Student: What surface of the target does the binder cover? The target is a DUF962 domain-containing protein from the Cyanobacteriota/Melainabacteria group: MDSIASEETQVSARDNLVQHLRYYKSKHRSRGCKITHMIGIPMIVLAWLSLPFSRKAFFQLHTGGWILQFIGHFVFEHNKPVILEVRDPKTVVSALIFVCEEWRRLLNGEDL

The binder starts as this nanobody: QVQLVESGGGLVQPGGSLRLSCAASGIDLSYYDAGWYRQAPGKQRELVARSREDGYIKYADSVKGRFTISRDNDKSTVYLQMNSLKPEDTAVYYCNILDTTLGLIGDTESWGQGTQVTVSS

A model of the two together, with the target as the first chain:
């Protein structure tokens, strides 16, 4: 009984992430929005990695990364950033998965 | 569980045409990459055509201009129109359905059983 319940719980959690990621992807369709996120999200990751060594680097990278993402949404996609529409920790995971997949596509010579 | 049913294979003369179909029951195909691969005896399976869920299409160089992949998401079916067939196109053709939503942490892939295409004079 426990193994059946554990299996259903794992499938539901995976399905919830898949659903959130599909929603996330639907809000990042334009090439400009994709490119700004492909640069901006790594800048935010680097900002957090830089924090123990330099607060100035953290601030510059973190601010710049968010500005790029907002440009992607307001200038290219004409929508609101997902983080402003929903408060869901799966958004962070979705953003990381999304950027990794778009970089993989670009590096394999595929259209964004 | 995705169920893939391929059809449309057979024996055809060089220069002829065939249309392969792959019915992918149990899914909304609009969220999936769909493609055709082929494997000739003694060779590795190779990509023939892939239709990404967002409309991007990639063909193998050897089939460009002769083969056309298409999909009907309402019928959850992917097609491969094969024109100007050559003896080197002889292979078992496999339908492939791929969910890349989770990317590196969890692609889900399904394969059909294959349909034989033979091009012989």
């Amino acid at each position: 009984m426990d193994s059946i319940a554990s299996e259903e719980t794992q499938v539901s959690a995976r399905d919830n992430l898949v659903q959130h990621l599909r929603y996330y992807k639907s809000k990042h369709r334009s090439r400009g929005c994709k490119i700004t996120h492909m640069i901006g999200i790594p800048m935010i990751v680097l900002a957090w990695l830089s924090l123990p060594f330099s607060r100035k680097a953290f601030f510059q990278l973190h601010t710049g990364g968010w500005i790029l993402q907002f440009i992607g949404h307001f200038v290219f996609e004409h929508n609101k950033p997902v983080i402003l529409e929903v408060r869901d920790p799966k958004t962070v995971v979705s953003a990381l998965i999304f950027v990794c997949e778009e970089w993989r596509r670009l590096l394999n010579g595929e259209d964004l | 569980q995705v169920q893939l049913v391929e059809s449309g294979g057979g024996l055809v003369q060089p220069g002829g045409s065939l249309r392969l179909s792959c019915a992918a029951s149990g899914i909304d195909l609009s969220y999936y990459d769909a493609g055709w691969y082929r494997q000739a005896p003694g060779k590795q399976r190779e990509l023939v055509a892939r239709s990404r869920e967002d409309g991007y299409i990639k063909y193998a160089d050897s089939v460009k201009g002769r083969f056309t992949i298409s999909r009907d998401n309402d019928k959850s079916t992917v097609y491969l129109q094969m024109n100007s067939l050559k003896p080197e196109d002889t292979a078992v053709y496999y339908c492939n359905i791929l969910d890349t939503t989770l990317g590196l942490i969890g692609d889900t892939e399904s394969w059909g059983q294959g349909t034989q295409v033979t091009v012989s004079s």

Tutor: Numbering each chain sequentially, CDR3 covers the target's hydrophobic Leu17, Val18, Leu21 and Ile97, along with Arg14 and Arg22. CDR2 meets a charged patch of Arg105, Glu110 and Asp111. All structures here are predicted, and the binding outcomes are computed from them rather than measured.

Student: How would you categorise Thr100Arg in CDR3: affinity-enhancing, reducing or neutral?

Tutor: Affinity-reducing, by prediction. Thr100 only grazes the target's Lys25, Glu101 and Arg105, and with arginine the complex has no reliable pose. Crowding among positive charges is possible, but there are no contacts to judge by. The starting design remains the template, the best so far and the base for the next step.

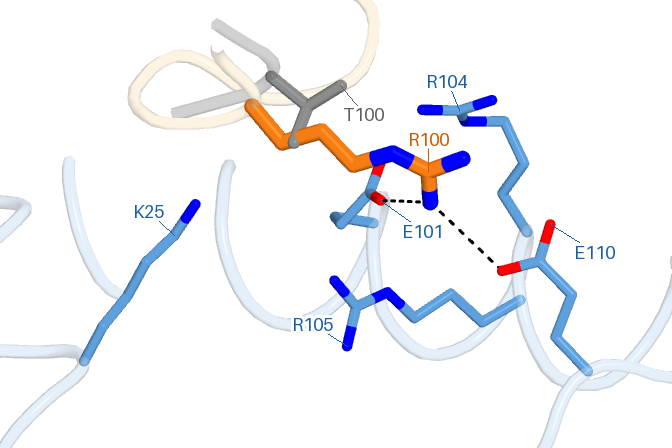
Thr100Arg near the target's Lys25, Glu101 and Arg105, with the old side chain gray, the new one orange and target residues blue. Throughout, dashed lines are the polar contacts of just the one model drawn; the text goes by what most predictions agree on, which may be fewer bonds.

Student: Gain, loss or no change from Glu53Tyr in CDR2?

Tutor: A predicted gain. Glu53 forms a salt bridge with the target's Arg105, whereas Tyr53 lies against Lys25 and makes a backbone hydrogen bond to Arg29. The pose shifts: the binder's Arg50 and Arg52 give up their salt bridges to Glu110, while its Asp54 reaches Arg29. A ring suits lysine's long carbon stem, though the whole rearrangement may contribute. Tyr53 joins the template.

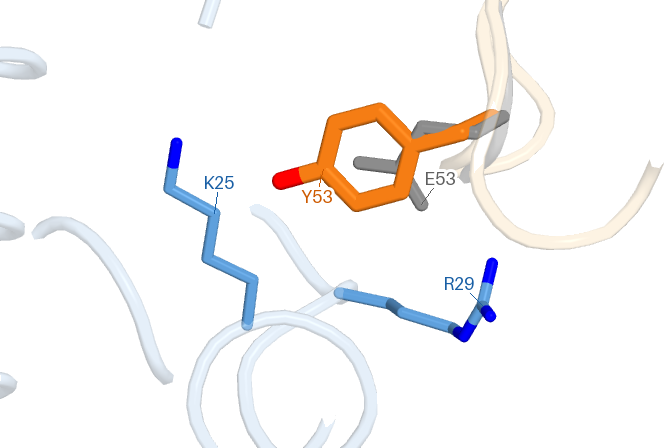
Glu53Tyr with the target's Lys25 and Arg29, the old binder laid onto the new pose.

Student: In the model, does Asp99Gly in CDR3 tighten or loosen the complex?

Tutor: It loosens the modelled complex. Asp99 pairs with the target's Arg22, while glycine holds no lasting contact. The pose moves, and the binder's Thr100 and Thr101 lose hydrogen bonds to Lys25 and Arg22. New salt bridges elsewhere do not compensate, so the aspartate probably anchors the loop. It stays.

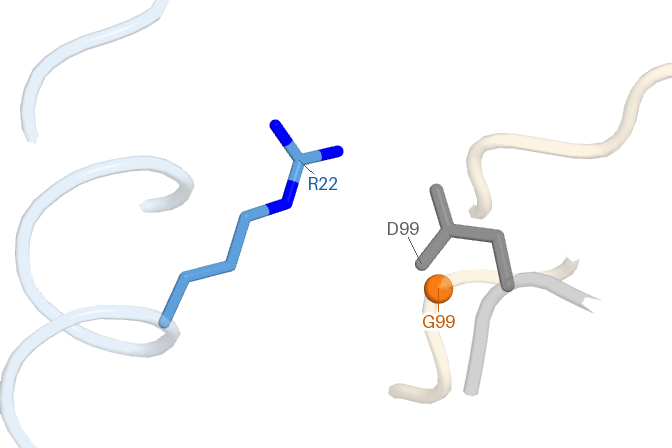
Asp99Gly beside the target's Arg22.

Student: Does Arg52Gln in CDR2 tend to improve or spoil binding?

Tutor: It tends to spoil predicted binding. Arg52 hydrogen-bonds to the backbone of the target's Asp111 and Leu112, which the shorter glutamine hardly reaches. Those bonds seem to outweigh any repulsion from the nearby Lys34 and Arg105, so we keep arginine.

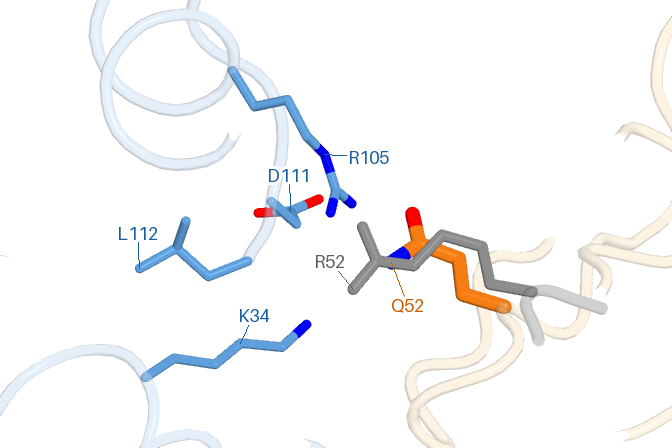
Arg52Gln among the target's Lys34, Arg105, Asp111 and Leu112.

Student: Would I regret ordering Leu102Arg in CDR3?

Tutor: Probably; predicted binding gets worse. Like leucine, arginine rests on the target's Val18. It adds a salt bridge to Asp15 but brings positive charge close to Arg14 and Arg22, and the binder's Thr101 loses hydrogen bonds to Arg22 and Lys25. Disturbing that neighbour may be the cost. Leu102 stays.

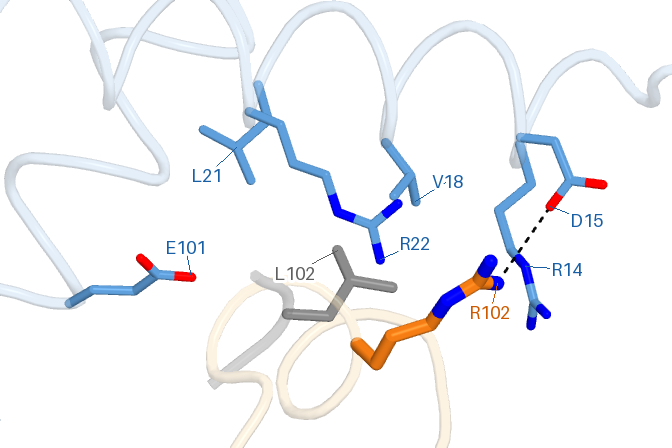
Leu102Arg near the target's Arg14, Asp15, Val18 and Arg22.

Student: Which category fits Tyr56Arg in CDR2?

Tutor: Affinity-enhancing, in the prediction. Tyr56 touches and hydrogen-bonds to the target's Asp111. Arg56 instead bonds to the backbone of Arg29 and Leu112, and lies against Arg31 and Leu112. Its long, hydrogen-donating side chain apparently ties two target loops together well enough to offset the like charges of Arg31 and Lys34. The template takes Arg56.

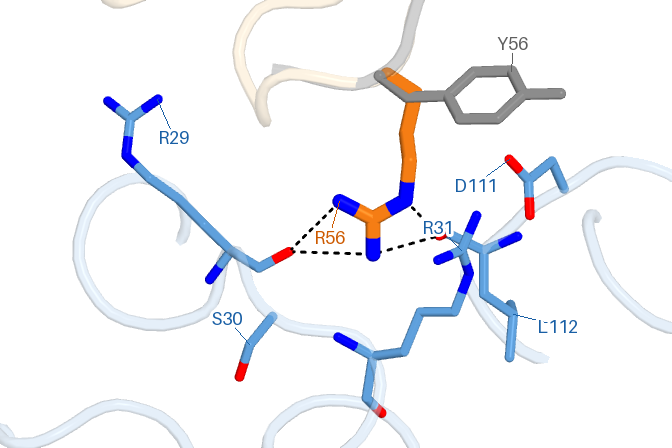
Tyr56Arg with the target's Arg29, Arg31, Asp111 and Leu112.

Student: Is Leu104Arg in CDR3 a gain, a loss or neither?

Tutor: A computed loss. The binder's Leu104 nestles against the target's Cys100, Glu101 and Arg104. Arginine retains only the contact with Arg104, whose charge it shares. Backbone hydrogen bonds from the binder's Thr101 and Gly103 also go, suggesting that the loop sits less well. The template keeps leucine.

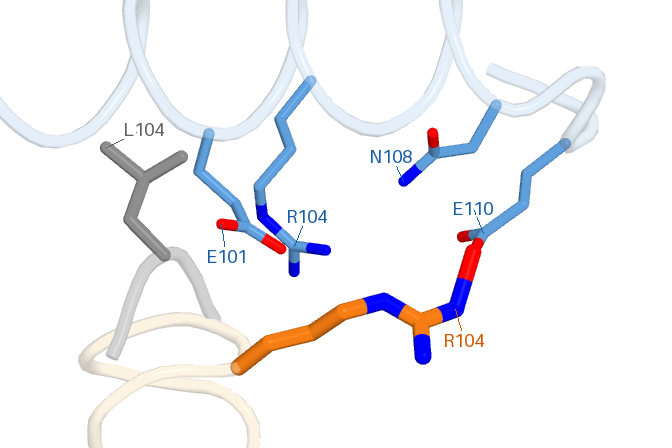
Leu104Arg near the target's Glu101 and Arg104, the old binder laid onto the new pose.

Student: Does Leu102Tyr tighten or loosen the complex?

Tutor: It loosens it in the model. Tyrosine touches the target's Val18 as leucine does, with no new partner for its ring. The binder's Thr101 loses its backbone bond to Lys25, although Thr100 gains a bond there. Bulk may nudge the loop, but the contacts explain little. We keep Leu102.

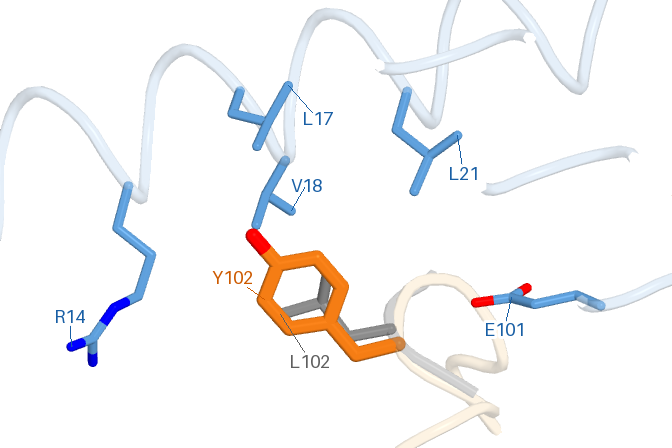
Leu102Tyr beside the target's Val18 and Leu21.

Student: Is Ser30Asp in CDR1 likely to improve or spoil binding?

Tutor: It is predicted to improve it. Aspartate preserves serine's backbone hydrogen bond to the target's Arg29 and adds a salt bridge with it. The binder's Tyr53 also settles against Arg29. The likely benefit is an opposite charge added where the backbone is already in place. Asp30 enters the template.

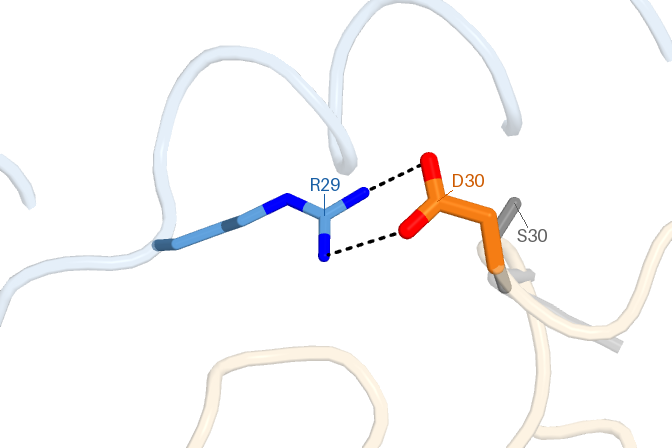
Ser30Asp beside the target's Arg29.

Student: Is Arg56Pro an order I'd regret?

Tutor: Probably, as binding is expected to weaken. Proline cannot donate arginine's hydrogen bonds to the backbone of the target's Arg29 and Leu112, and merely rests on Asp111. The binder's Tyr53 also leaves Arg29, and its Gly103 loses backbone bonds, so the effect seems to spread. Arg56 stays.

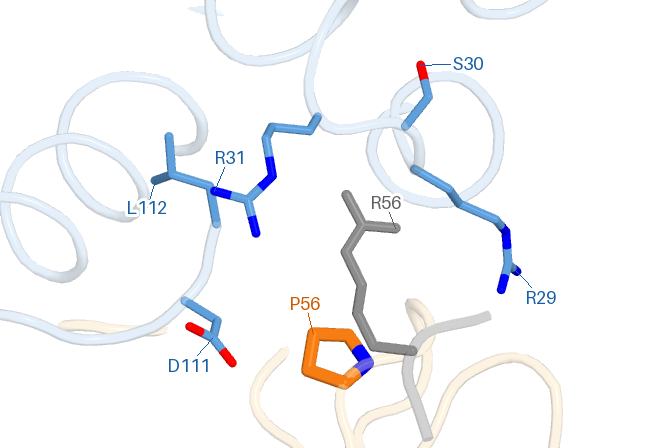
Arg56Pro with the target's Arg29, Arg31, Asp111 and Leu112.

Student: How do you classify Tyr32Phe in CDR1?

Tutor: About affinity-neutral, as computed. Tyr32 only brushes the target's Arg22 in this template, and phenylalanine lies against it. The hydroxyl appears dispensable, but the closer contact brings no clear benefit, so the template keeps tyrosine.

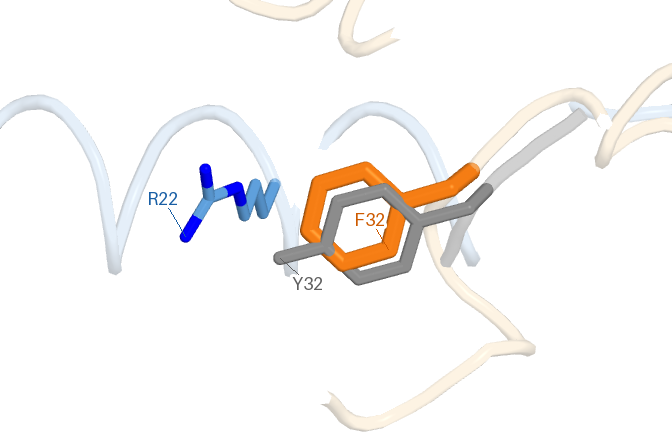
Tyr32Phe beside the target's Arg22.

Student: Gain, loss or no change from Leu102Val?

Tutor: Essentially no predicted change. Valine maintains the contact with the target's Val18, and the binder's Leu104 adds a backbone bond to Glu101. Set beside arginine and tyrosine, this suggests that a modest aliphatic side chain is enough here. The template is unchanged.

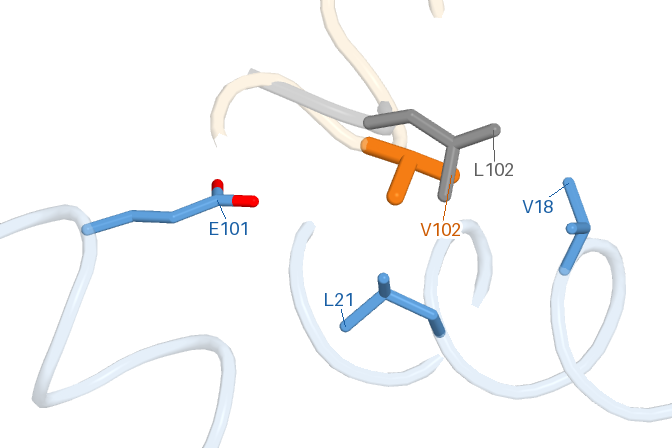
Leu102Val near the target's Val18, Leu21 and Glu101.

Student: Is the complex tighter or looser with Arg56Trp?

Tutor: Much looser in the model. Tryptophan lies on the target's Glu110 and Asp111, abandoning arginine's backbone bonds to Arg29 and Leu112. The binder's Asp30 loses its salt bridge, Tyr53 leaves Arg29 and Tyr31 leaves Ser26. Salt bridges form with Arg105 and Glu110 instead, so the binder seems drawn back toward its starting patch. We retain Arg56.

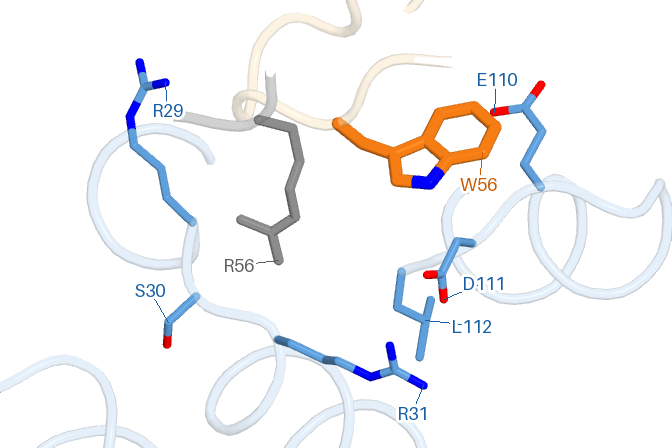
Arg56Trp with the target's Arg29, Arg31, Glu110, Asp111 and Leu112.

Student: Does Leu104Phe tend to help or harm binding?

Tutor: It tends to harm it, by prediction. The ring touches the target's Ile97 in place of leucine's seat on Cys100, Glu101 and Arg104. Despite a backbone bond to Glu101, the binder's Leu102 leaves Val18, and its Thr101 and Gly103 lose backbone bonds. Being hydrophobic is apparently not enough without the matching shape. Leucine stays.

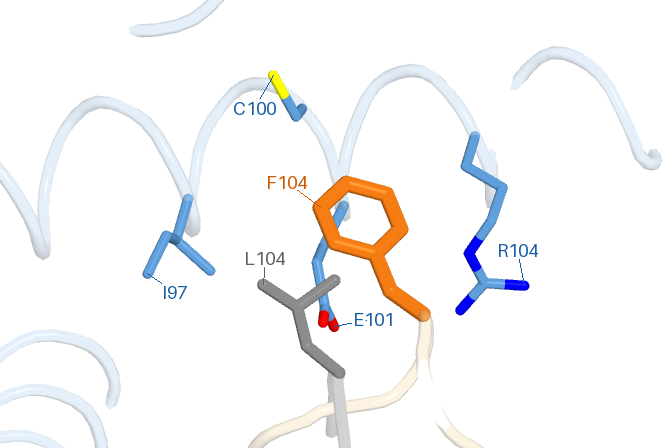
Leu104Phe among the target's Ile97, Cys100, Glu101 and Arg104.

Student: Would I regret Leu104Arg now that the template carries Asp30?

Tutor: Probably; predicted binding falls again. This time arginine finds a salt bridge with the target's Glu110, but it still faces the positive Arg104 and gives up leucine's packing on Cys100 and Glu101. The same backbone bonds from the binder's Thr101 and Gly103 disappear. The template is unaltered.

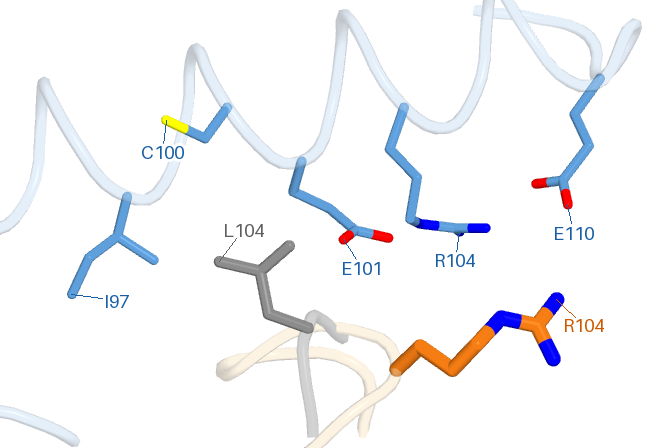
Leu104Arg with the target's Cys100, Glu101, Arg104 and Glu110.

Student: What category does Thr101Lys in CDR3 fall into?

Tutor: Strongly affinity-reducing, in the prediction. Thr101 fits against the target's Leu21 and Arg22, hydrogen-bonds to Arg22 and makes a backbone bond to Lys25. Lysine touches only Val18, while the binder's Leu102 and Gly103 lose their holds. A long, positive side chain probably cannot occupy this snug spot among basic residues. Thr101 stays.

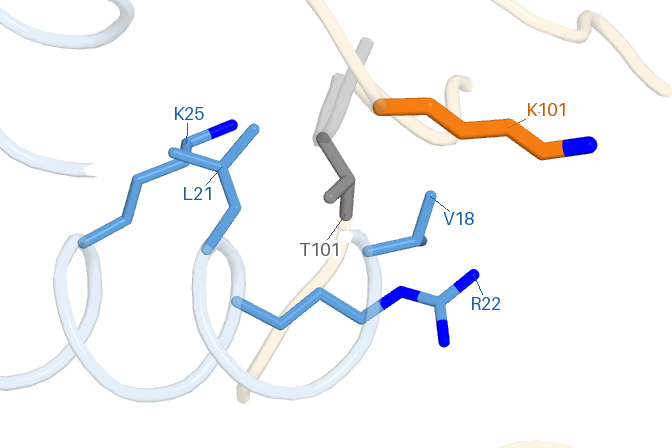
Thr101Lys near the target's Val18, Leu21, Arg22 and Lys25.

Student: Gain, loss or no change from Asp54Asn in CDR2?

Tutor: A modelled loss. Both residues lie against the target's Arg29, but asparagine trades the salt bridge with Lys34 for hydrogen bonds to the backbone of Arg29 and Leu112. Meanwhile, the binder's Arg56 loses its own bond to Arg29. The negative charge likely matters in such positive surroundings, so we keep Asp54.

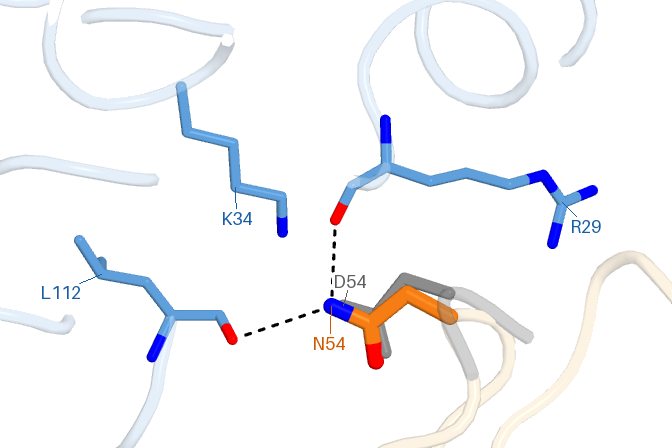
Asp54Asn with the target's Arg29, Lys34 and Leu112.

Student: Does Leu104Lys tighten or loosen the complex?

Tutor: It loosens the predicted complex, so leucine stays. Lysine touches only the target's Arg104, leaving Cys100 and Glu101, and the binder's Thr101 and Gly103 again lose backbone bonds. Since uncharged phenylalanine also does worse, the loss of leucine's fit is a better common explanation than charge alone.

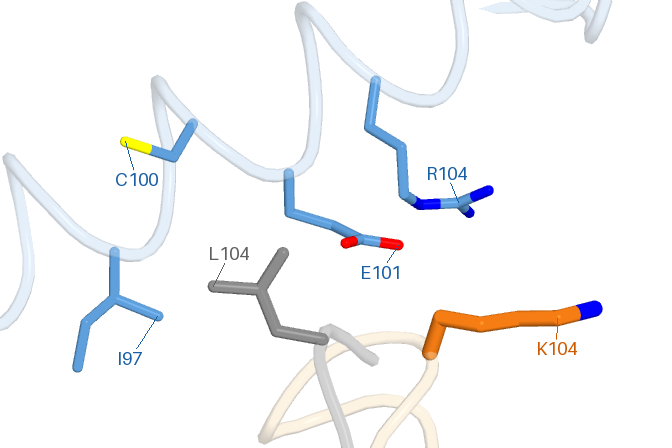
Leu104Lys near the target's Cys100, Glu101 and Arg104.

Student: Which design comes out best overall?

Tutor: The one carrying Ser30Asp, Glu53Tyr and Tyr56Arg. It is predicted to bind far better than the start, although confidence in its interface is only moderate. Its sequence is: QVQLVESGGGLVQPGGSLRLSCAASGIDLDYYDAGWYRQAPGKQRELVARSRYDGRIKYADSVKGRFTISRDNDKSTVYLQMNSLKPEDTAVYYCNILDTTLGLIGDTESWGQGTQVTVSS

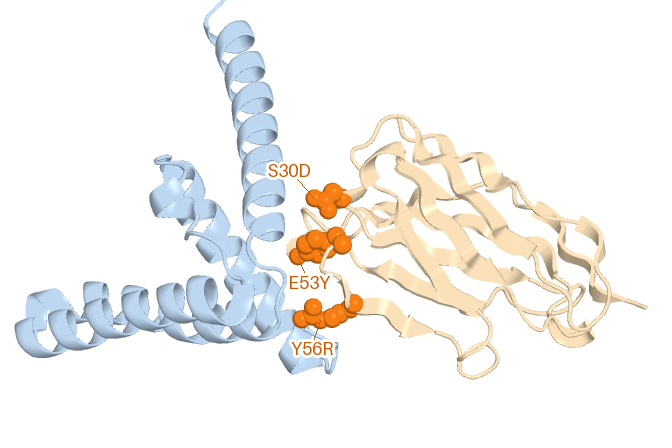
The whole final complex, with the target pale blue, the binder pale orange and the side chains that differ from the start as orange spheres.

Student: So what does this target want from a binder?

Tutor: The predictions favor acidic side chains facing its basic ones: the binder's Asp30, Asp54 and Asp99 pair with the target's Arg29, Lys34 and Arg22, respectively. They favor tyrosine at binder position 53, against Lys25 and Arg29, and arginines at 52 and 56, which reach the backbone of target loops. In CDR3 they favor compact residues: threonine at 100 and 101, leucine or valine at 102 over Val18, and leucine at 104 against Cys100, Glu101 and Arg104.

They disfavor long, positive side chains at those CDR3 positions, aromatic rings at 102 or 104, proline or tryptophan at 56, and removing the charge at 52, 54 or 99. Above all, they favor preserving the fit of the binder's Thr101 and the network around the target's Arg29, since a new salt bridge elsewhere does not appear to repay their loss.